# Mutating an antibody Fv against a Planctomycetota homeodomain protein

A lysine near the amino terminus of the target, a homeodomain phBC6A51-type domain-containing protein from Planctomycetota, lay among the heavy-chain and light-chain CDR3 loops of the starting antibody Fv. All structures and binding changes here were computed by a model, not measured.

Target sequence: MSALTKKQLTVIDDLFETGGDESAIRQKHKIPQKLWSKWLADKDFADEIAARMESSKRHSQIILSKYVPFAAAKLVQLCESENQETSRKAVLDILNLQAGRKTQDTLQPELPTLDAQTASKLLAALAEENSPNLS

Starting Fv: VH: QVQLQESGPGLVQPSQSLSITCTVSGFSLTVTQDHWVRQSPGKGLEWLGVIMLDGIALYNAAFISRLSISKDNSKSQVFFKMNSLQTNDTAIYFCVREDPLEESSFYWGQGTLVTVSA VL: DVLMTQTPLSLPVSLGDQASISCRSSQTLLDYQGDDYLEWYLQKPGQSPKLLIYKASNRASGVPDRFSGSGSGTDFTLKISRVEAADLGVYYCFQDLYYPLTFGGGTKLEIK

A model of the two together, with the target as the first chain:
């Protein structure tokens, strides 16, 4: 049993389904700005929004984690590109990710581990197309 | 014009599960929520739960341990499942569509009688 | 949970009489904007409930003006000024301010 009214829960439901345009939601549900501000200051209302945000964040992370293996495979494929600029950028992207640049803006999904065959292809591409001193 | 049609089993034996499908037609373009209500001689009208626009379901605490509500928007269907039925679960089960943006816009189905007997 | 207490449980009348039905909620049904989330329904045998009154006092479309709702907060009344045969059935009050949504126990309006 929530301490929130059915109207409050309906508004939160719509906000999260439609992607969070507060002004449009207030107008659609006929909620005056003063009342909206009062709701946002209410602990139970704020907690419900926070719970919905955390659930959405977790779901997004799961989706991204499923995509990471495909993105990594594509990066490796681009390392074999006939376009030298594309190949160079793909190699640098892989090397940056492996160097563990965890201090950048947001936590990233954990990178998939390169298998031995894929690692060998990357090293071979670097040796063939670029000298150790890379121009 | 909104129309709702419940499709259920009619007769169920004790301890079995009940599944009812509500098919909605005559469409609405607005925010909608779908409720389940039952009516029995012993307890009259009881609200069982709702499935919200975003797919979150809220349940009456008396039923939460054995009730599941879900939906398939592509088929305009809402699904009700209740486990561990007993004879006092004999009732008419209604699906009820609400447009929460309109004044008291609850659209009731015809109801389906579910009898639980050995 | 909001408890809805409806009286009387049975209301025998003669056609043409006035009928009055009471509904009391265990919590106020006034919302933040001053509206009462109280509805009245009529259910005839074999039919789904039909809306009569919403927000305590507003008649739904097609409802004759002999039906009127009044009250606010926790005490509500439905009146029928001149009962007709079409008005017989079971009347329910209903609140939709808080989950779980709850109904009164019903009042059967029947001929003496």
């Amino acid at each position: 049993m929530s301490a929130l009214t059915k109207k409050q829960l309906t508004v939160i439901d719509d906000l999260f389904e439609t992607g969070g345009d507060e002004s449009a939601i207030r107008q659609k549900h006929k909620i005056p700005q003063k009342l909206w501000s009062k709701w946002l200051a209410d602990k139970d209302f704020a907690d419900e929004i926070a719970a919905r945000m955390e659930s959405s964040k977790r779901h997004s992370q799961i989706i991204l984690s499923k995509y990471v293996p495909f993105a990594a495979a594509k990066l490796v494929q681009l390392c074999e590109s006939e376009n030298q600029e594309t190949s160079r950028k793909a190699v640098l992207d892989i090397l940056n990710l492996q160097a563990g640049r965890k201090t950048q803006d947001t936590l990233q999904p954990e990178l998939p581990t390169l298998d031995a065959q894929t690692a060998s292809k990357l090293l071979a591409a670097l040796a063939e197309e670029n000298s150790p001193n890379l121009s | 014009q909104v129309q709702l049609q419940e499709s259920g089993p009619g007769l169920v034996q004790p301890s079995q599960s009940l599944s009812i499908t509500c098919t909605v037609s005559g469409f609405s373009l607005t925010v909608t929520q779908d409720h389940w209500v039952r009516q029995s001689p012993g307890k009259g009208l009881e609200w069982l739960g709702v499935i919200m626009l975003d797919g979150i379901a809220l349940y009456n605490a008396a039923f939460i341990s054995r009730l599941s509500i879900s939906k398939d928007n592509s088929k305009s269907q809402v699904f009700f499942k209740m486990n561990s039925l007993q004879t006092n679960d004999t009732a008419i089960y209604f699906c009820v569509r609400e447009d929460p943006l309109e004044e008291s816009s609850f659209y009731w189905g015809q109801g389906t009688l579910v009898t639980v007997s050995a | 949970d909001v408890l809805m207490t409806q009286t009387p449980l049975s209301l025998p009348v003669s056609l043409g009489d006035q009928a009055s039905i009471s509904c009391r909620s265990s919590q106020t049904l006034l919302d933040y904007q001053g509206d009462d989330y109280l509805e009245w329904y009529l259910q005839k045998p074999g039919q789904s409930p039909k809306l009569l009154i919403y927000k305590a006092s507003n008649r739904a479309s097609g409802v004759p003006d002999r039906f009127s709702g009044s009250g606010s907060g926790t005490d509500f009344t439905l009146k029928i000024s001149r009962v007709e045969a079409a008005d017989l059935g079971v009347y329910y009050c209903f609140q939709d301010l808080y989950y779980p949504l709850t109904f009164g126990g019903g009042t059967k309006l029947e001929i003496k």

Numbering ran sequentially along each chain, without an antibody numbering scheme. Each variant was built on, and compared with, the best design so far, called the incumbent.

1. Heavy-chain p.Met52Lys and p.Leu101Gln came together. Met52, in CDR-H2, had rested against target Leu9 and Asp13, and Leu101, in CDR-H3, against target Lys28 and His29. The variant showed poorer predicted binding. No reliable pose emerged, so the cost of making either side chain polar could not be traced.

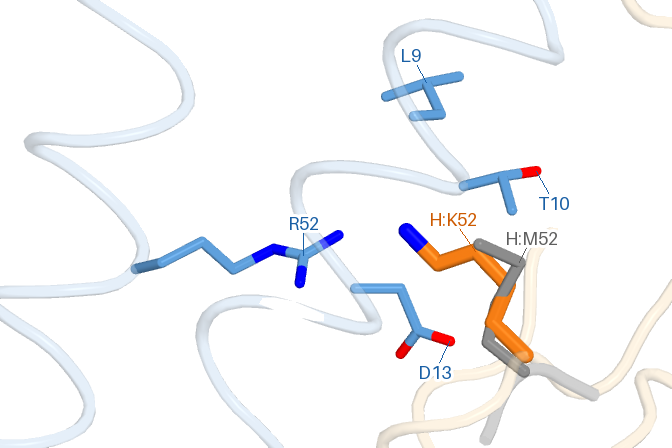
Heavy-chain p.Met52Lys, overlaid on the earlier pose near target Leu9, Thr10, Asp13 and Arg52, with the old side chain gray, the new orange and target residues blue. These views use one predicted model apiece and draw its polar contacts as dashes; only those that persist from model to model count as bonds in the text.

2. Heavy-chain p.Glu98Asp shortened a CDR-H3 side chain that had formed a salt bridge with target Lys6. Relative to the incumbent, predicted binding deteriorated. The variant could not be placed confidently, but aspartate keeps the charge, so the bridge may have needed glutamate's reach.

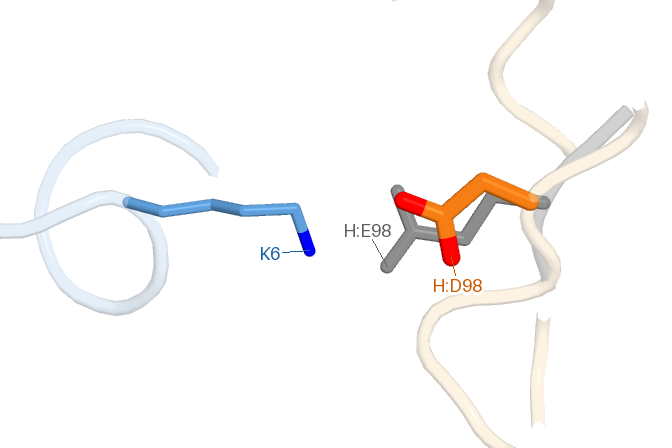
Heavy-chain p.Glu98Asp, overlaid on the earlier pose near target Lys6.

3. Light-chain p.Tyr98Arg replaced a CDR-L3 ring that had lain against target Leu4 and Thr5. The mutation was predicted to favor complex formation, and this variant became the incumbent. Arg98 kept the Thr5 contact and hydrogen-bonded to the backbone of target Ala3, while light-chain Asp96 lost its packing against target Lys6. A long hydrogen-bond donor probably suited this loop's exposed backbone.

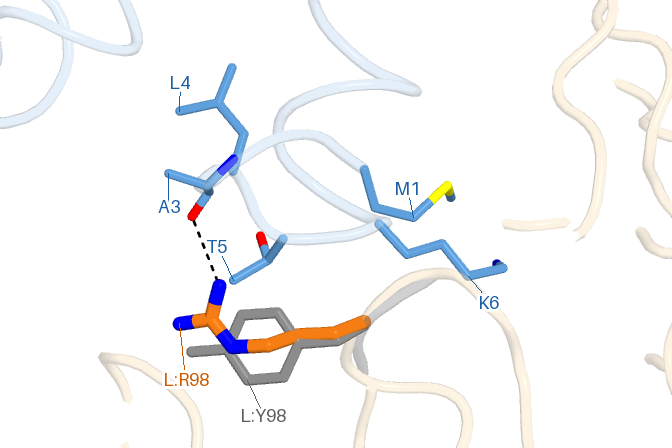
Light-chain p.Tyr98Arg beside target Met1, Ala3, Leu4, Thr5 and Lys6.

4. Heavy-chain p.Met52Leu and p.Leu53His altered CDR-H2. Met52 had touched target Asp13, while Leu53 made a backbone hydrogen bond to it and contacted target Glu17. Set against the incumbent, the variant was a weaker binder in the model. The packing remained, but heavy-chain His53 and Asp54 lacked the backbone bonds to Asp13, and Asp54 approached the like-charged Glu17. The loop had probably shifted unfavorably.

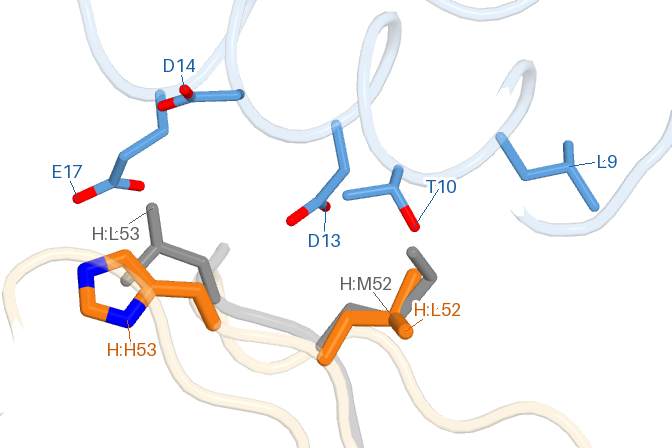
Heavy-chain p.Met52Leu and p.Leu53His beside target Leu9, Thr10, Asp13, Asp14 and Glu17.

5. Heavy-chain p.Leu101Gln, alone this time, replaced the leucine lying against target Lys28 and His29. It made the Fv a looser binder by prediction. Gln101 reached only Lys28, and contacts around target Asp13, Asp14 and Glu17 rearranged. A nonpolar side chain probably covered the lysine's hydrocarbon stem and the histidine ring better.

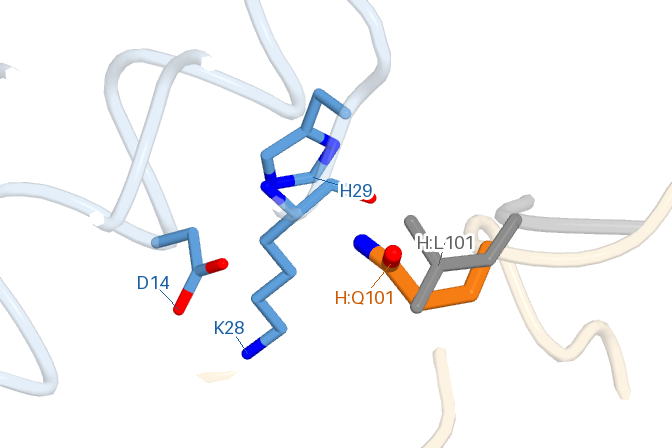
Heavy-chain p.Leu101Gln beside target Asp14, Lys28 and His29.

6. Heavy-chain p.Leu58Pro changed a CDR-H2 residue that had only grazed target Leu9. The variant showed essentially unchanged predicted binding and was not kept. Pro58 touched target Met1, while heavy-chain Asp54 lost its packing against target Glu17. This peripheral position apparently contributed little.

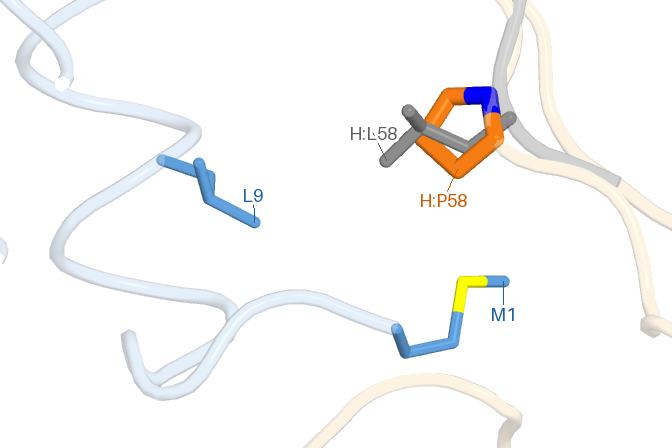
Heavy-chain p.Leu58Pro beside target Met1 and Leu9.

7. Heavy-chain p.Phe106Ile accompanied light-chain p.Tyr99Pro. Phe106, in CDR-H3, had scarcely reached target Lys6, whereas Tyr99, in CDR-L3, had covered target Met1, Lys6 and Leu9. Predicted binding deteriorated sharply, and no dependable pose was found. Losing the tyrosine's broad surface and constraining its backbone was a plausible cause, though neither mutation was isolated.

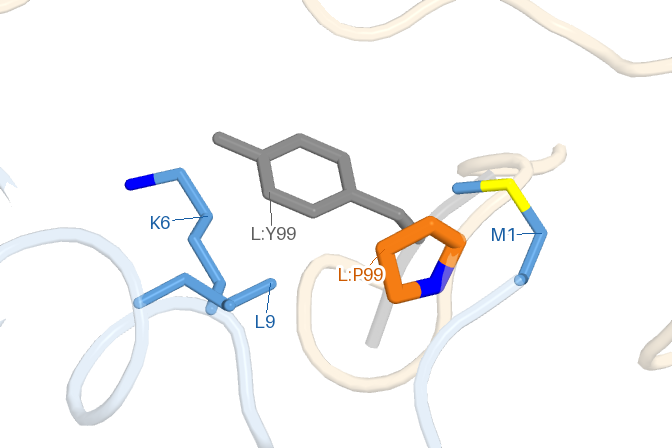
Light-chain p.Tyr99Pro, overlaid on the earlier pose near target Met1, Lys6 and Leu9.

8. Heavy-chain p.Phe106Tyr added a hydroxyl to the ring at the fringe of target Lys6. The mutation left predicted complex formation about the same, and the incumbent stood. Tyr106 also only brushed the lysine, so the hydroxyl apparently found no useful partner.

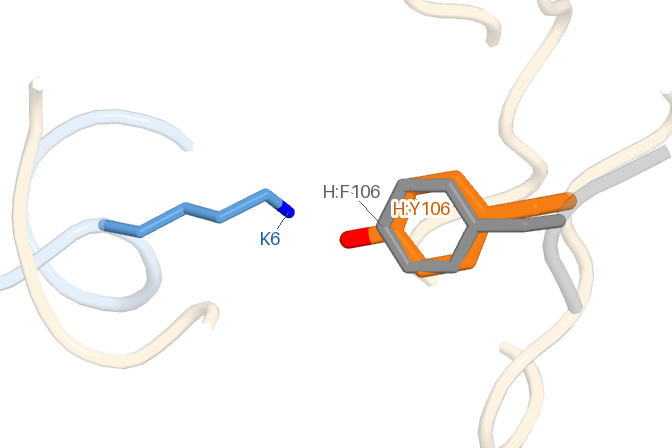
Heavy-chain p.Phe106Tyr beside target Lys6.

9. Light-chain p.Leu101Phe enlarged a CDR-L3 residue that had pressed against target Lys6. The variant was computed to be a weaker binder than the incumbent. Phe101 kept that contact, and light-chain Asp96 even gained a salt bridge to Lys6. The contacts did not explain the loss, though the ring may have crowded its neighbors.

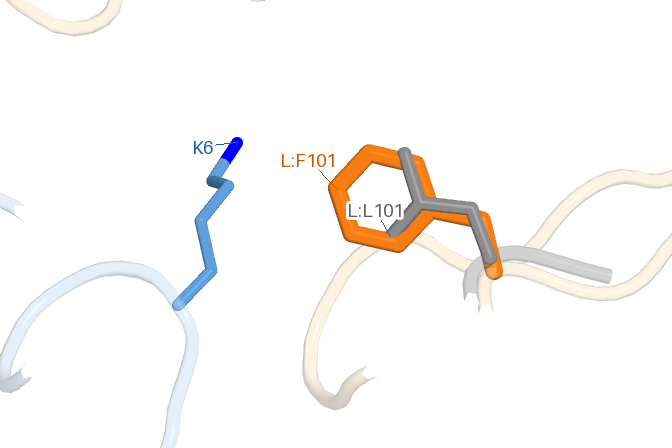
Light-chain p.Leu101Phe beside target Lys6.

10. Heavy-chain p.Leu53His and p.Leu101Glu replaced the leucine contacting target Asp13 and Glu17 and the one contacting target Lys28 and His29. Together they made the Fv a far looser binder by prediction, with no trustworthy pose. Offering Lys28 an opposite charge brought no evident rescue, and disturbing both patches may have compounded the damage.

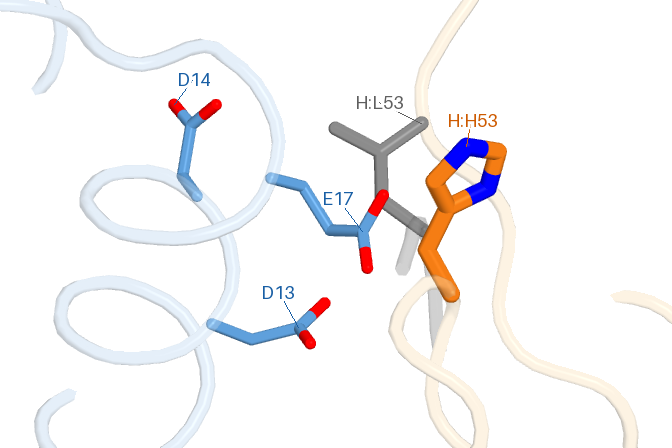
Heavy-chain p.Leu53His beside target Asp13, Asp14 and Glu17.

11. Light-chain p.Tyr32Ala removed a CDR-L1 ring that had leaned on target Leu35 and Trp39. The variant showed much the same predicted binding and was set aside. Ala32 hardly reached Leu35, suggesting that this hydrophobic contact had mattered little.

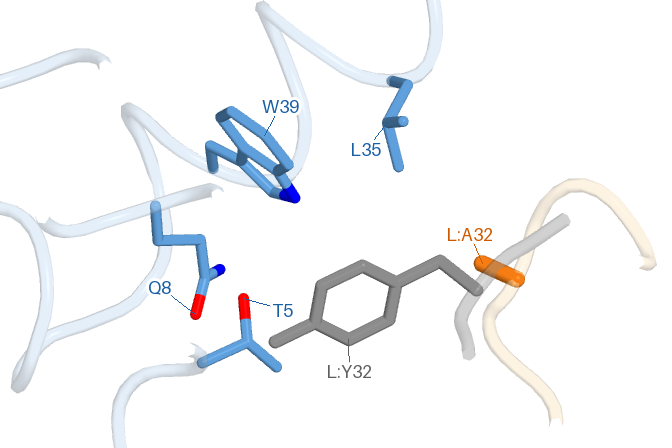
Light-chain p.Tyr32Ala beside target Thr5, Gln8, Leu35 and Trp39.

12. Heavy-chain p.Glu98Gln neutralized the salt-bridge partner of target Lys6, and light-chain p.Tyr32Asn replaced the ring on target Leu35 and Trp39. Relative to the incumbent, modelled binding declined. Gln98 hydrogen-bonded to Lys6, Asn32 retained only Leu35, and CDR-H2 contacts shifted. Since light-chain position 32 had tolerated alanine, the lost charge was the likelier cause, though it was not tested alone.

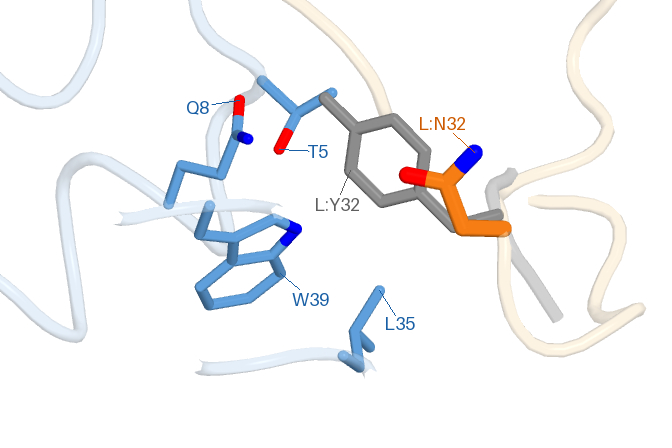
Light-chain p.Tyr32Asn beside target Thr5, Gln8, Leu35 and Trp39.

13. Heavy-chain p.Ile56Pro joined light-chain p.Tyr99Ile. Ile56, in CDR-H2, had contacted target Arg52, and Tyr99 had spanned target Met1, Lys6 and Leu9. The pair was predicted to disfavor complex formation. Pro56 only skimmed target Asp13, and Ile99 kept just Lys6. Heavy-chain Asp54 lost its salt bridge to Arg52 and neared target Glu17. Thinner packing or charge repulsion could have been responsible.

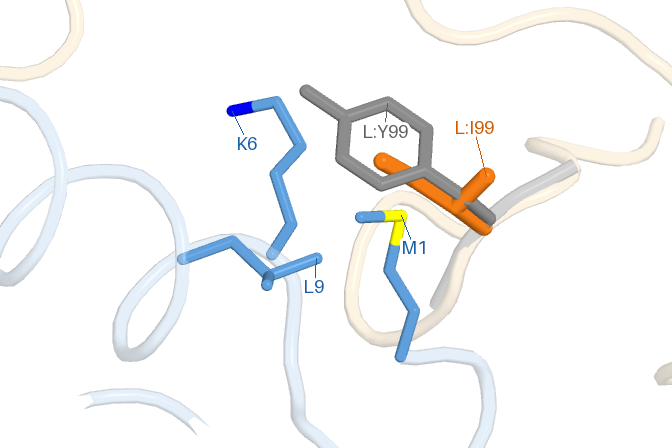
Light-chain p.Tyr99Ile beside target Met1, Lys6 and Leu9.

14. Heavy-chain p.Asp54Ser and p.Ile56Thr changed CDR-H2. Asp54 had formed a salt bridge with target Arg52 and a backbone hydrogen bond to target Asp13, while lying against the like-charged Asp13 and Glu17. Ile56 had touched Arg52. The variant was a far stronger predicted binder and became the incumbent. Ser54 kept the backbone bond and added another hydrogen bond to Asp13, while Thr56 made only glancing contact. Packing also grew at target Lys6, Thr10 and Asp14. Relieving repulsion probably outweighed the lost salt bridge, although the mutations were never separated.

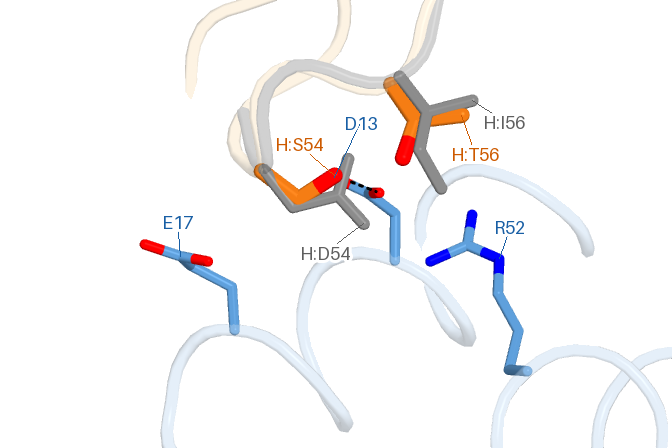
Heavy-chain p.Asp54Ser and p.Ile56Thr beside target Asp13, Glu17 and Arg52.

15. Light-chain p.Gln33Leu and p.Leu97Phe came together. Gln33, in CDR-L1, had touched target Leu35, while Leu97, in CDR-L3, contacted target Thr5 and shared a backbone hydrogen bond with target Lys6. They made the Fv neither tighter nor looser by prediction and were not kept. Phe97 preserved the contacts and Leu33 added target Pro32, but light-chain Tyr32 left target Trp39 and heavy-chain Glu98 lost packing against Lys6. Gains and losses may have cancelled.

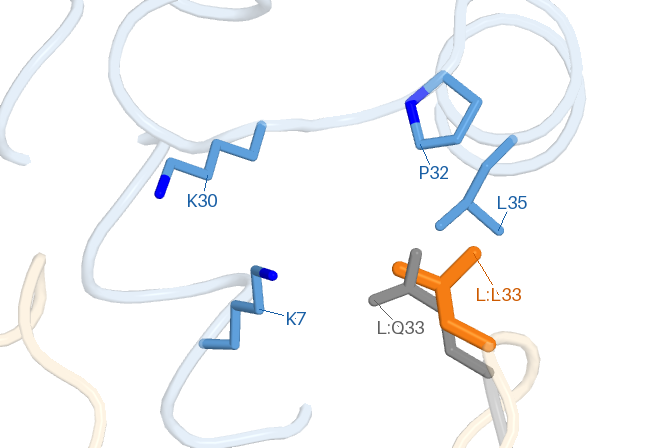
Light-chain p.Gln33Leu beside target Lys7, Lys30, Pro32 and Leu35.

The best design overall was variant 14, carrying light-chain p.Tyr98Arg with heavy-chain p.Asp54Ser and p.Ile56Thr. Its predicted binding was far better than the starting design's, and its interface was modelled with moderate confidence.

Final Fv: VH: QVQLQESGPGLVQPSQSLSITCTVSGFSLTVTQDHWVRQSPGKGLEWLGVIMLSGTALYNAAFISRLSISKDNSKSQVFFKMNSLQTNDTAIYFCVREDPLEESSFYWGQGTLVTVSA VL: DVLMTQTPLSLPVSLGDQASISCRSSQTLLDYQGDDYLEWYLQKPGQSPKLLIYKASNRASGVPDRFSGSGSGTDFTLKISRVEAADLGVYYCFQDLRYPLTFGGGTKLEIK

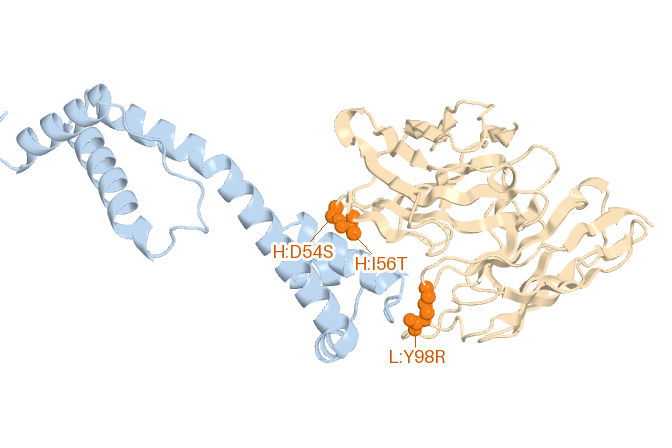
The whole final complex, with the target pale blue, the binder pale orange and side chains differing from the start as orange spheres.

Around target Lys6, the predictions favored a long acidic side chain at heavy-chain 98, with light-chain Asp96 also bridging, and packing from light-chain Tyr99 and Leu101. The nearby target Ala3 backbone suited arginine at light-chain 98. At target Asp13 and Glu17, they favored heavy-chain Leu53 and small, neutral hydroxyl residues at 54 and 56, taken as a pair. Target Lys28 and His29 preferred leucine at heavy-chain 101, while light-chain 32 and heavy-chain 58 appeared tolerant.

The predictions argued against shortening, and probably neutralizing, heavy-chain Glu98, making heavy-chain Leu101 polar, or enlarging light-chain Leu101. Less directly, they discouraged replacing heavy-chain Leu53 or light-chain Tyr99, or placing negative charge beside target Asp13 and Glu17.